# Mutating a nanobody against an MmcQ/YjbR family protein

The target is an MmcQ/YjbR family DNA-binding protein from Bacteroidota.

Target sequence: MSSNDNFRQIALSFAETTEVPHFEKHAFRSNKKIFATLIEESGLGVALLSQAEQYIFCKTDEKNIYPVPNKWGLKGATYLIVKNISKKLLKEILETAYQLSLQPAPAKSK

Starting nanobody, numbered sequentially along its chain: DVQLQESGGGLVQAGGSLRLSCAASGSILDMDILGWWRQAPGKEREFVARILGMRETELADSVKGRFTISIDSAENTLALQMNRLKPEDTAVYYCFAQGFSSYWGQGTQVTVSS

Modelled complex:
Amino acid sequence: MSSNDNFRQIALSFAETTEVPHFEKHAFRSNKKIFATLIEESGLGVALLSQAEQYIFCKTDEKNIYPVPNKWGLKGATYLIVKNISKKLLKEILETAYQLSLQPAPAKSK
Amino acid sequence: DVQLQESGGGLVQAGGSLRLSCAASGSILDMDILGWWRQAPGKEREFVARILGMRETELADSVKGRFTISIDSAENTLALQMNRLKPEDTAVYYCFAQGFSSYWGQGTQVTVSS
Repeated sequence: MSSNDNFRQIALSFAETTEVPHFEKHAFRSNKKIFATLIEESGLGVALLSQAEQYIFCKTDEKNIYPVPNKWGLKGATYLIVKNISKKLLKEILETAYQLSLQPAPAKSK
Repeated sequence: DVQLQESGGGLVQAGGSLRLSCAASGSILDMDILGWWRQAPGKEREFVARILGMRETELADSVKGRFTISIDSAENTLALQMNRLKPEDTAVYYCFAQGFSSYWGQGTQVTVSS
């Protein structure tokens, strides 16, 4: 089973999670919020984490887990080089992003 | 809407070098994939080189060891250094970026004479 298949299976294992096409990406959504995306051809993933969780996970493997280098990365969007991340760590990251998606939306965005 | 503009194409003798550049109207830091594809006359467009997540480089087997892809985030440009060029490298070279949407440049002609 490929690392991309692992990503997809883990993301879809969470309750009420659906996969939706988004241009050339696959987005994984729960509670009307996208919590992760995958460019399946390349194995480049993104997890939407809090800033605190992003910091912790990035410290685990800075080569393969790192902030997106733009304003979304400053808010917690995190690149994952999926083929180089263990299935166990990938599940921890994706579950964390999923749990964040269950929280109520902020009252207003900046 | 991001616009991509290639430069650096031209005519070169086999064994020579060219450096292609691609300027973007929007920030390349917003792109998940940046790369180069090419199309020779009578052939389908083919992958040449790409950078994933601003870090991971991939090259087509036919150009490994001869071509180098790079990003200059300060200049907001993508580059392709092409060394030891062969007549088979003759093609229109297209800059490609994928972020929220996919964007293609207009192409720049590279002609390698024997």

Computation, not experiment, supplies every structure and every verdict on whether a mutation strengthens, weakens or maintains binding.

## Step 1: I28V, F100L, S101G, S102N

With I28V in CDR1 and F100L, S101G and S102N in CDR3, the variant ranks about level with the starting design, which remains the incumbent.

The ring of F100 lies against the target's H22 and F23, whereas the smaller leucine reaches only F23. Asparagine at 102 preserves serine's hydrogen bond to target E24 and also rests against that residue, so a small loss and a small gain may cancel. Positions 28 and 101 have little or no contact in either design.

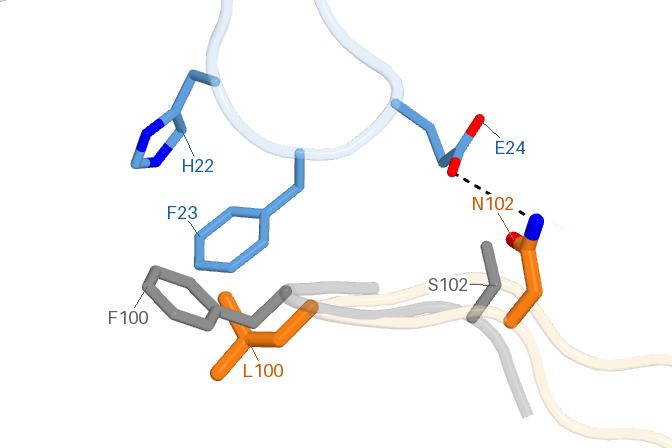
F100L and S102N beside target H22, F23 and E24, with old side chains in gray, new ones in orange and target residues in blue. Here and below, any dashes link polar atoms that lie close in one sampled model; some don't hold up in repeat predictions, and the text doesn't count them.

## Step 2: L52E, F96Y, G99R

The combination of L52E in CDR2 with F96Y and G99R in CDR3 ranks far lower than the incumbent.

In the incumbent, L52 sits against S42 in a target helix, while F96 and G99 only graze target E24 and K25, respectively. The variant cannot be placed reliably, so its contacts are unknown. A charge at 52 may be costly to shield from water, and arginine may not fit where glycine does.

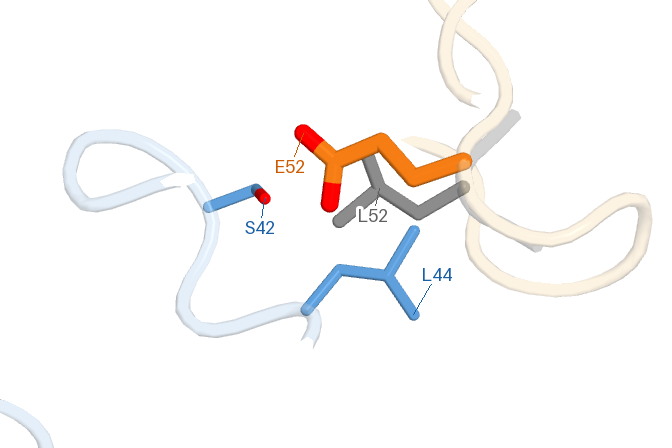
L52E next to target S42 and L44.

## Step 3: L29F, D32Y, G53F

Introducing the aromatic residues L29F, D32Y and G53F makes the nanobody much less likely to bind, by the model.

D32 in CDR1 forms a salt bridge with target K25, hydrogen-bonds to Y79, and lies against I39 and Y79. Tyrosine cannot supply the charge for that bridge. G53 in CDR2 comes close enough to hydrogen-bond to target Y66 through its backbone, perhaps leaving too little room for a ring. No dependable complex emerges to test either explanation or to show what F29 does.

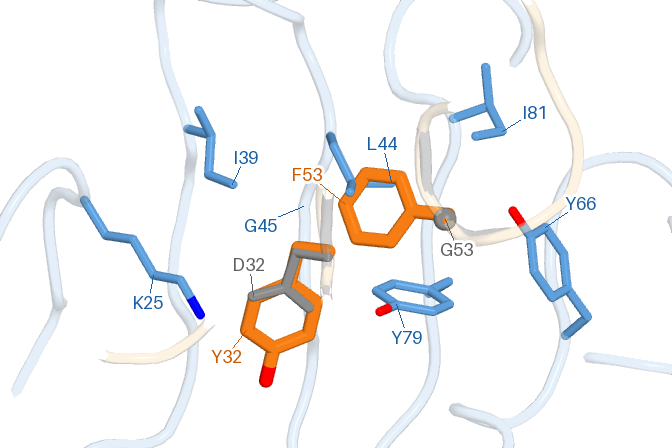
D32Y and G53F laid onto the incumbent's pose, near target K25, I39, L44, Y66 and Y79.

## Step 4: R55F, F100I

Together, R55F and F100I underperform the incumbent by a wide margin in silico.

R55 in CDR2 has two roles: it lies along target Y66 and donates a hydrogen bond to the backbone of target E62. A phenylalanine side chain could provide surface contact but has no donor. In CDR3, isoleucine replaces the flat ring that meets target H22 and F23. Either change could be responsible, and the variant's binding geometry is uncertain.

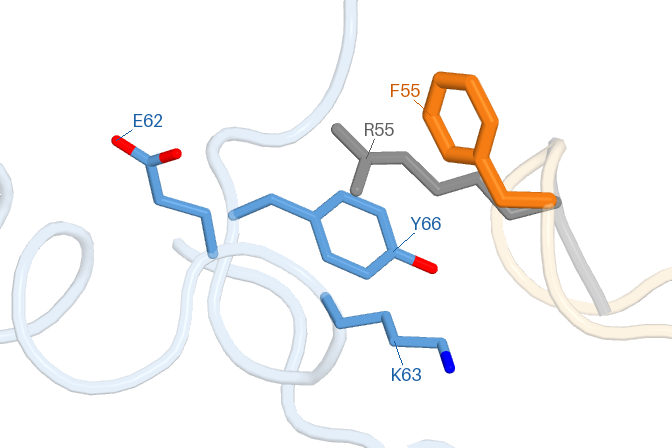
R55F with target E62, K63 and Y66.

## Step 5: L29Y, I33L, R55S, S102T

The variant carrying L29Y, I33L, R55S and S102T is inferior by the score.

Its position on the target is unresolved, leaving the old contacts as the only guide. Serine is probably too short to span target Y66 and the E62 backbone as R55 does. The milder mutations also affect contact residues, since I33 touches target I39 and S102 hydrogen-bonds to target E24.

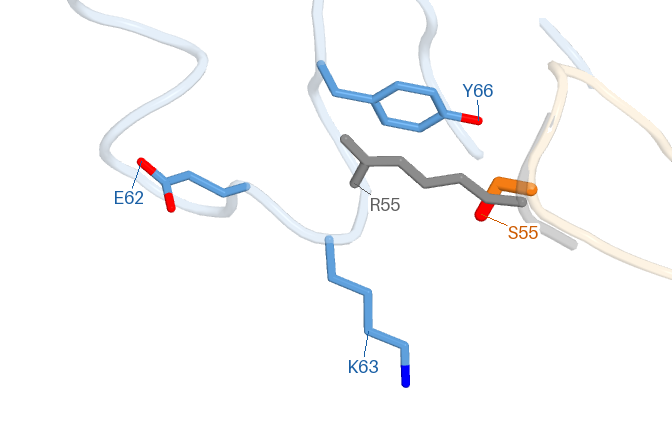
R55S alongside target E62, K63 and Y66.

## Step 6: L29S, R50V

Pairing L29S in CDR1 with R50V in CDR2 is predicted to destabilize the complex severely.

Both original residues are peripheral: L29 brushes target P69 and N70, and R50 brushes target E41 and S42. Such light contacts do not explain so large a drop, and the variant yields no trustworthy placement. One possibility is that these side chains help shape the nanobody's own loops.

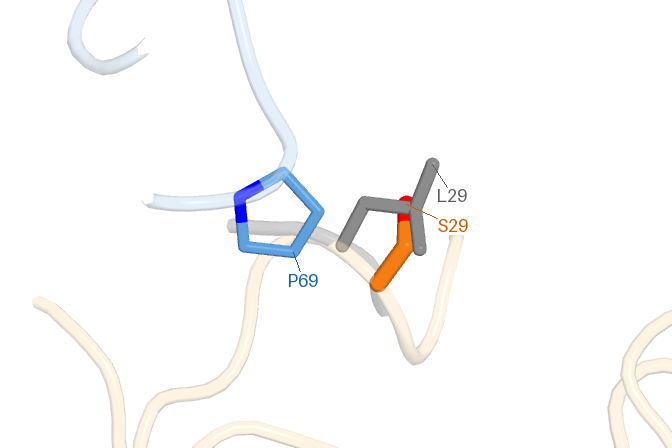
L29S near target P69.

## Step 7: L29F, L52I

With L29F and L52I, the nanobody outperforms the starting design in silico and becomes the incumbent.

Phenylalanine at 29 settles against target P69, which leucine only skims; aromatic faces often pair well with proline rings. Isoleucine at 52 keeps the contact with target S42 and, with its different branching, also reaches the hydrophobic L44. The unchanged R50 gains a hydrogen bond to the backbone of target E41. Both mutations plausibly improve the fit, which suggests that the trouble in step 3 lies with D32Y or G53F.

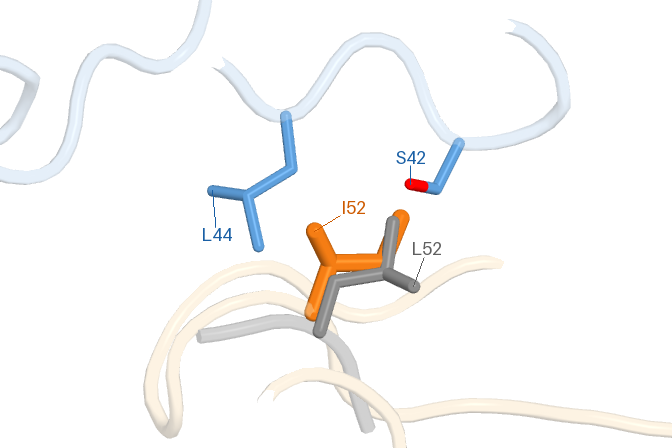
L52I beside target S42 and L44.

## Step 8: M54F, F100M, S101T

Adding M54F, F100M and S101T gives a design that ranks higher, and all three pass into the incumbent.

M54 touches target P69, while phenylalanine engages both P69 and Y79, a pair of rings well suited to an aromatic partner. In CDR3, F100 at this stage contacts only target F23. The flexible methionine reaches H22 as well, and its backbone hydrogen-bonds to that of target E24. T101 lightly touches target F23 and E24. These gains apparently outweigh the loss of R50's hydrogen bond to target E41.

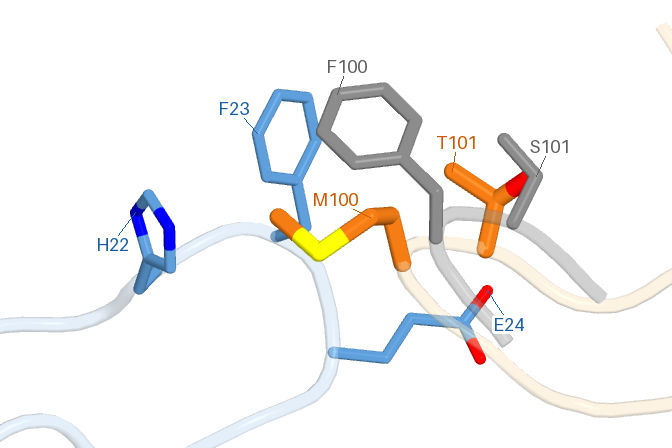
F100M and S101T with target H22, F23 and E24.

## Step 9: I33V, L34M, G53A, E56V

The set I33V, L34M, G53A and E56V is predicted to stabilize the complex, making this variant the incumbent.

Alanine at 53 retains the backbone hydrogen bond to target Y66 and nestles among L44, Y66 and Y79. Filling that hydrophobic space with a methyl group is a plausible source of the gain, although the mutation is not tested alone.

There are losses too. V56 still meets target I81 but lacks glutamate's salt bridge to K83. V33 only grazes target I39, and D32 loses its contact there. Position 34 stays clear of the target.

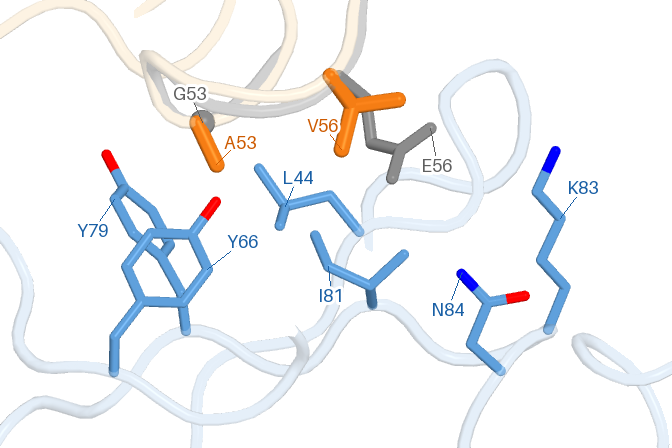
G53A and E56V among target L44, Y66, Y79, I81 and K83.

## Step 10: F29Y, R50I

F29Y combined with R50I is far inferior by the score.

The contacts offer little explanation. Tyrosine at 29 reproduces phenylalanine's contact with target P69 and its backbone hydrogen bond to N70, while isoleucine at 50 gives up only a glancing touch with target E41. As in step 6, positions 29 and 50 change together, so their effects cannot be separated.

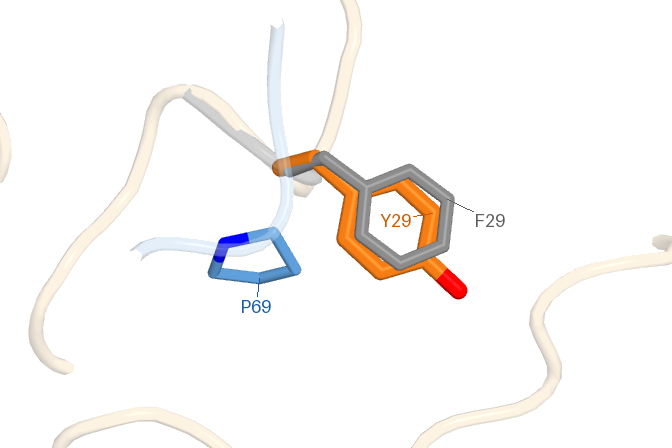
F29Y next to target P69.

## Step 11: A53V, F54V, Q98R

After A53V, F54V and Q98R, the model finds binding much less likely and settles on no clear arrangement.

Valine may be too wide for the space A53 occupies among target L44, Y66 and Y79, yet too small to bridge P69 and Y79 as F54 does. Q98 rests on target I39 in the incumbent, and that nonpolar neighbor offers nothing to balance an arginine's charge.

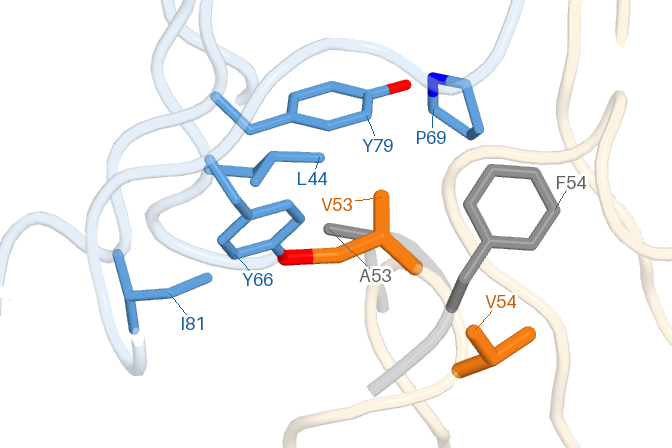
A53V and F54V with target L44, Y66, P69 and Y79.

## Step 12: R50Y, A53R

The CDR2 mutations R50Y and A53R send the design far down the ranking.

A long, charged side chain at 53 seems poorly matched to the compact site between target L44, Y66 and Y79. R50, which only skims target E41, is again replaced and may share the blame. With no reliable structure for the variant, both points remain inferences.

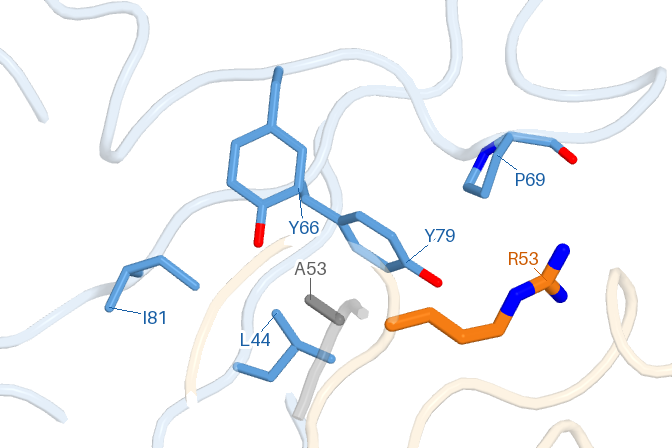
A53R laid onto the incumbent's pose, amid target L44, Y66, P69, Y79 and I81.

## Step 13: M31L, T57I

M31L in CDR1 and T57I in CDR2 are together superior by the score, and both join the incumbent.

Their contacts do not account for the gain. Leucine at 31 brushes target Y79 just as methionine does, and neither residue at 57 engages the target consistently. The benefit may be indirect, through the conformation of the loops that carry the contact residues.

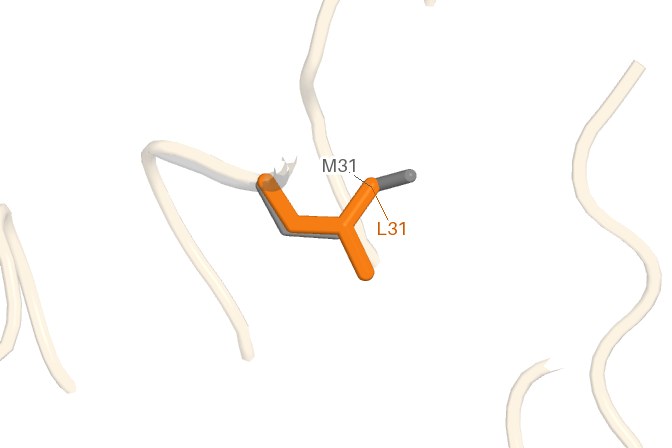
M31L, with no target residue near enough to be drawn.

## Step 14: G99E, S102R

Placing charges in CDR3 through G99E and S102R produces a variant that underperforms in silico.

Arginine at 102 exchanges serine's hydrogen bond to target E24 for salt bridges with E24 and E41. Glutamate at 99 only grazes target K25 and I39, without forming a bridge to the lysine. Surface salt bridges often yield little once the cost of displacing water is paid, and losing glycine may strain the loop. Additional contacts need not mean better predicted binding.

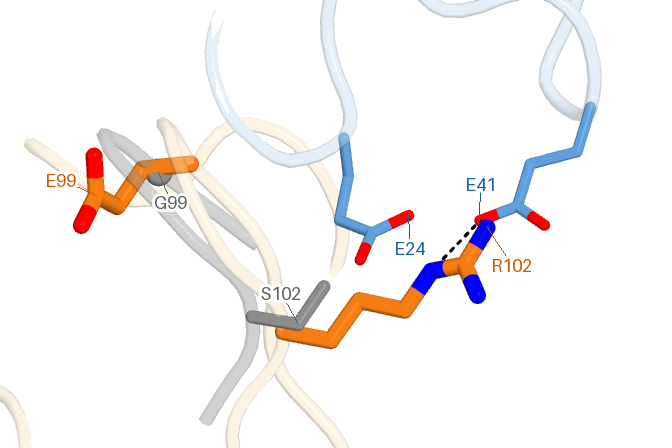
S102R and G99E with target E24 and E41.

## Step 15: D32E, R50N, F54W, G99E

A large destabilization is predicted when D32E, R50N, F54W and G99E are made together.

The variant has no well-defined placement. Glutamate at 32 preserves the charge, but its extra length may misalign the bonds to target K25 and Y79. Asparagine at 50 may fall short of the target E41 backbone, to which R50 again hydrogen-bonds in the incumbent. Tryptophan could crowd target P69 and Y79, and G99 is lost once more.

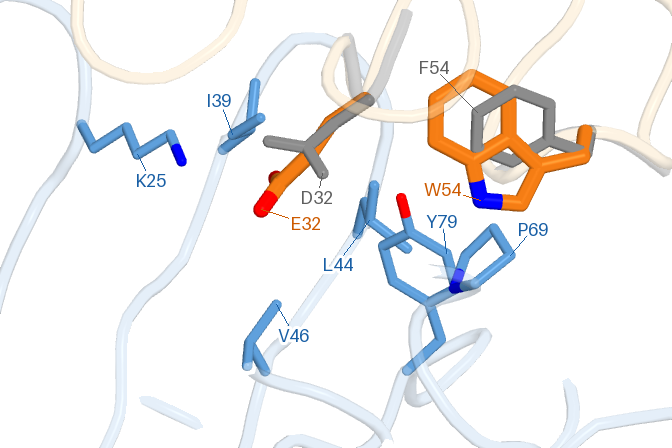
D32E and F54W laid onto the incumbent's pose, near target K25, I39, P69 and Y79.

## Step 16: F29L, L31F, F54Y

A nanobody with F29L, L31F and F54Y is less likely to bind than the incumbent, by the model.

Returning to leucine at 29 loosens the contact with target P69 and removes the backbone hydrogen bond to N70. T101 also loses the contact it now makes with target F23. F31 and Y54 keep their predecessors' contacts, so the reversal at 29 is the most visible suspect, in keeping with step 7.

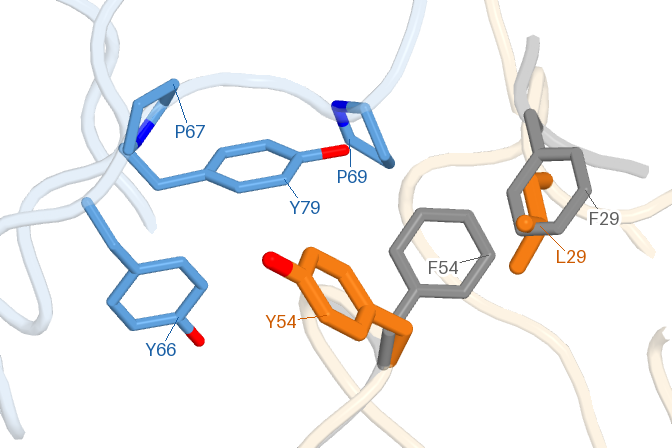
F54Y and F29L beside target Y66, P67, P69 and Y79.

## Step 17: F29M, I52P, G99Q

F29M, I52P and G99Q jointly rank far below the incumbent.

Methionine lacks the aromatic face that F29 presents to target P69. Proline restricts the backbone and could distort CDR2 where I52 meets target S42 and L44, while glutamine adds bulk near target K25. The predicted complex is too uncertain to distinguish among these possibilities.

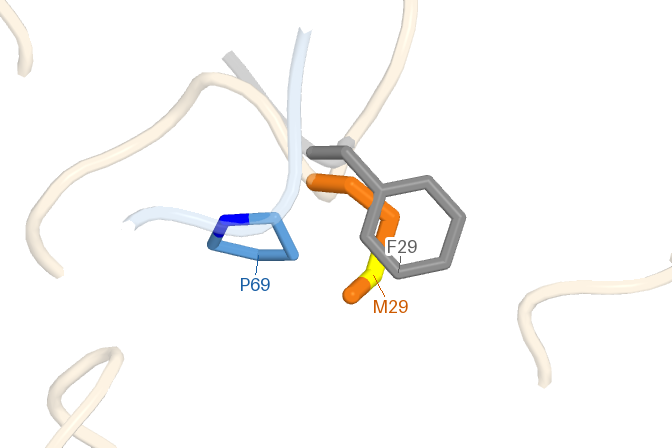
F29M laid onto the incumbent's pose, next to target P69.

## Step 18: D30K, I52E, R55K

The variant with D30K, I52E and R55K underperforms heavily in silico, and its orientation on the target is unclear.

D30K reverses the charge of a residue that hydrogen-bonds to target N70. Glutamate at 52 would put a carboxylate beside the hydrophobic target L44, echoing step 2. Lysine at 55 stays positive but lacks arginine's flat guanidinium group, which may be needed to engage target Y66 and the E62 backbone at once.

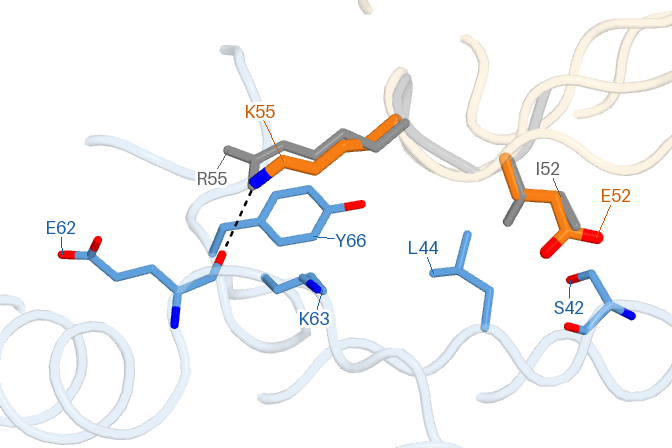
R55K and I52E with target S42, L44, E62, K63 and Y66.

## The resulting design

The best design is the incumbent from step 13, carrying L29F, M31L, I33V, L34M, L52I, G53A, M54F, E56V, T57I, F100M and S101T. It ranks far higher than the starting nanobody, and its interface is predicted with confidence.

Final sequence: DVQLQESGGGLVQAGGSLRLSCAASGSIFDLDVMGWWRQAPGKEREFVARIIAFRVIELADSVKGRFTISIDSAENTLALQMNRLKPEDTAVYYCFAQGMTSYWGQGTQVTVSS

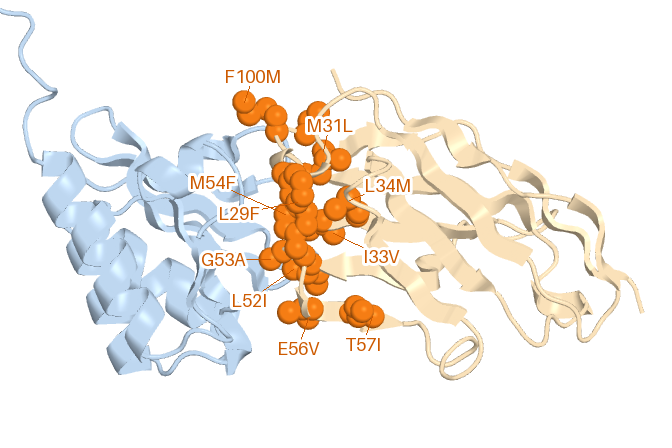
The whole final complex, with the target in pale blue, the nanobody in pale orange and side chains that differ from the start as orange spheres.

## What this target wants from a binder

The predictions favor a closely fitted, largely hydrophobic CDR2. I52 meets target S42 and L44, the small A53 fits among L44, Y66 and Y79, the aromatic F54 spans P69 and Y79, and V56 covers I81. From CDR1, F29 brings another ring to target P69.

Around this patch, they favor keeping the nanobody's original polar residues: D32 for target K25 and Y79, D30 for N70, R55 for Y66 and the E62 backbone, and R50 for the E41 backbone. In CDR3, the preferred design places Q98 against target I39, M100 and T101 against F23, and S102 within hydrogen-bonding reach of E24. Positions 100 to 102 appear to tolerate some variation.

The predictions argue against glutamate or proline at 52, side chains larger than alanine at 53, and departures from phenylalanine at 29 or 54. Every variant that replaces D32, R50, R55 or G99 also ranks lower. Because the mutations always come in groups, these are patterns across variants and do not establish the effect of any single residue. Overall, the predictions favor modest adjustments of hydrophobic shape, with the polar anchors intact, over new charges.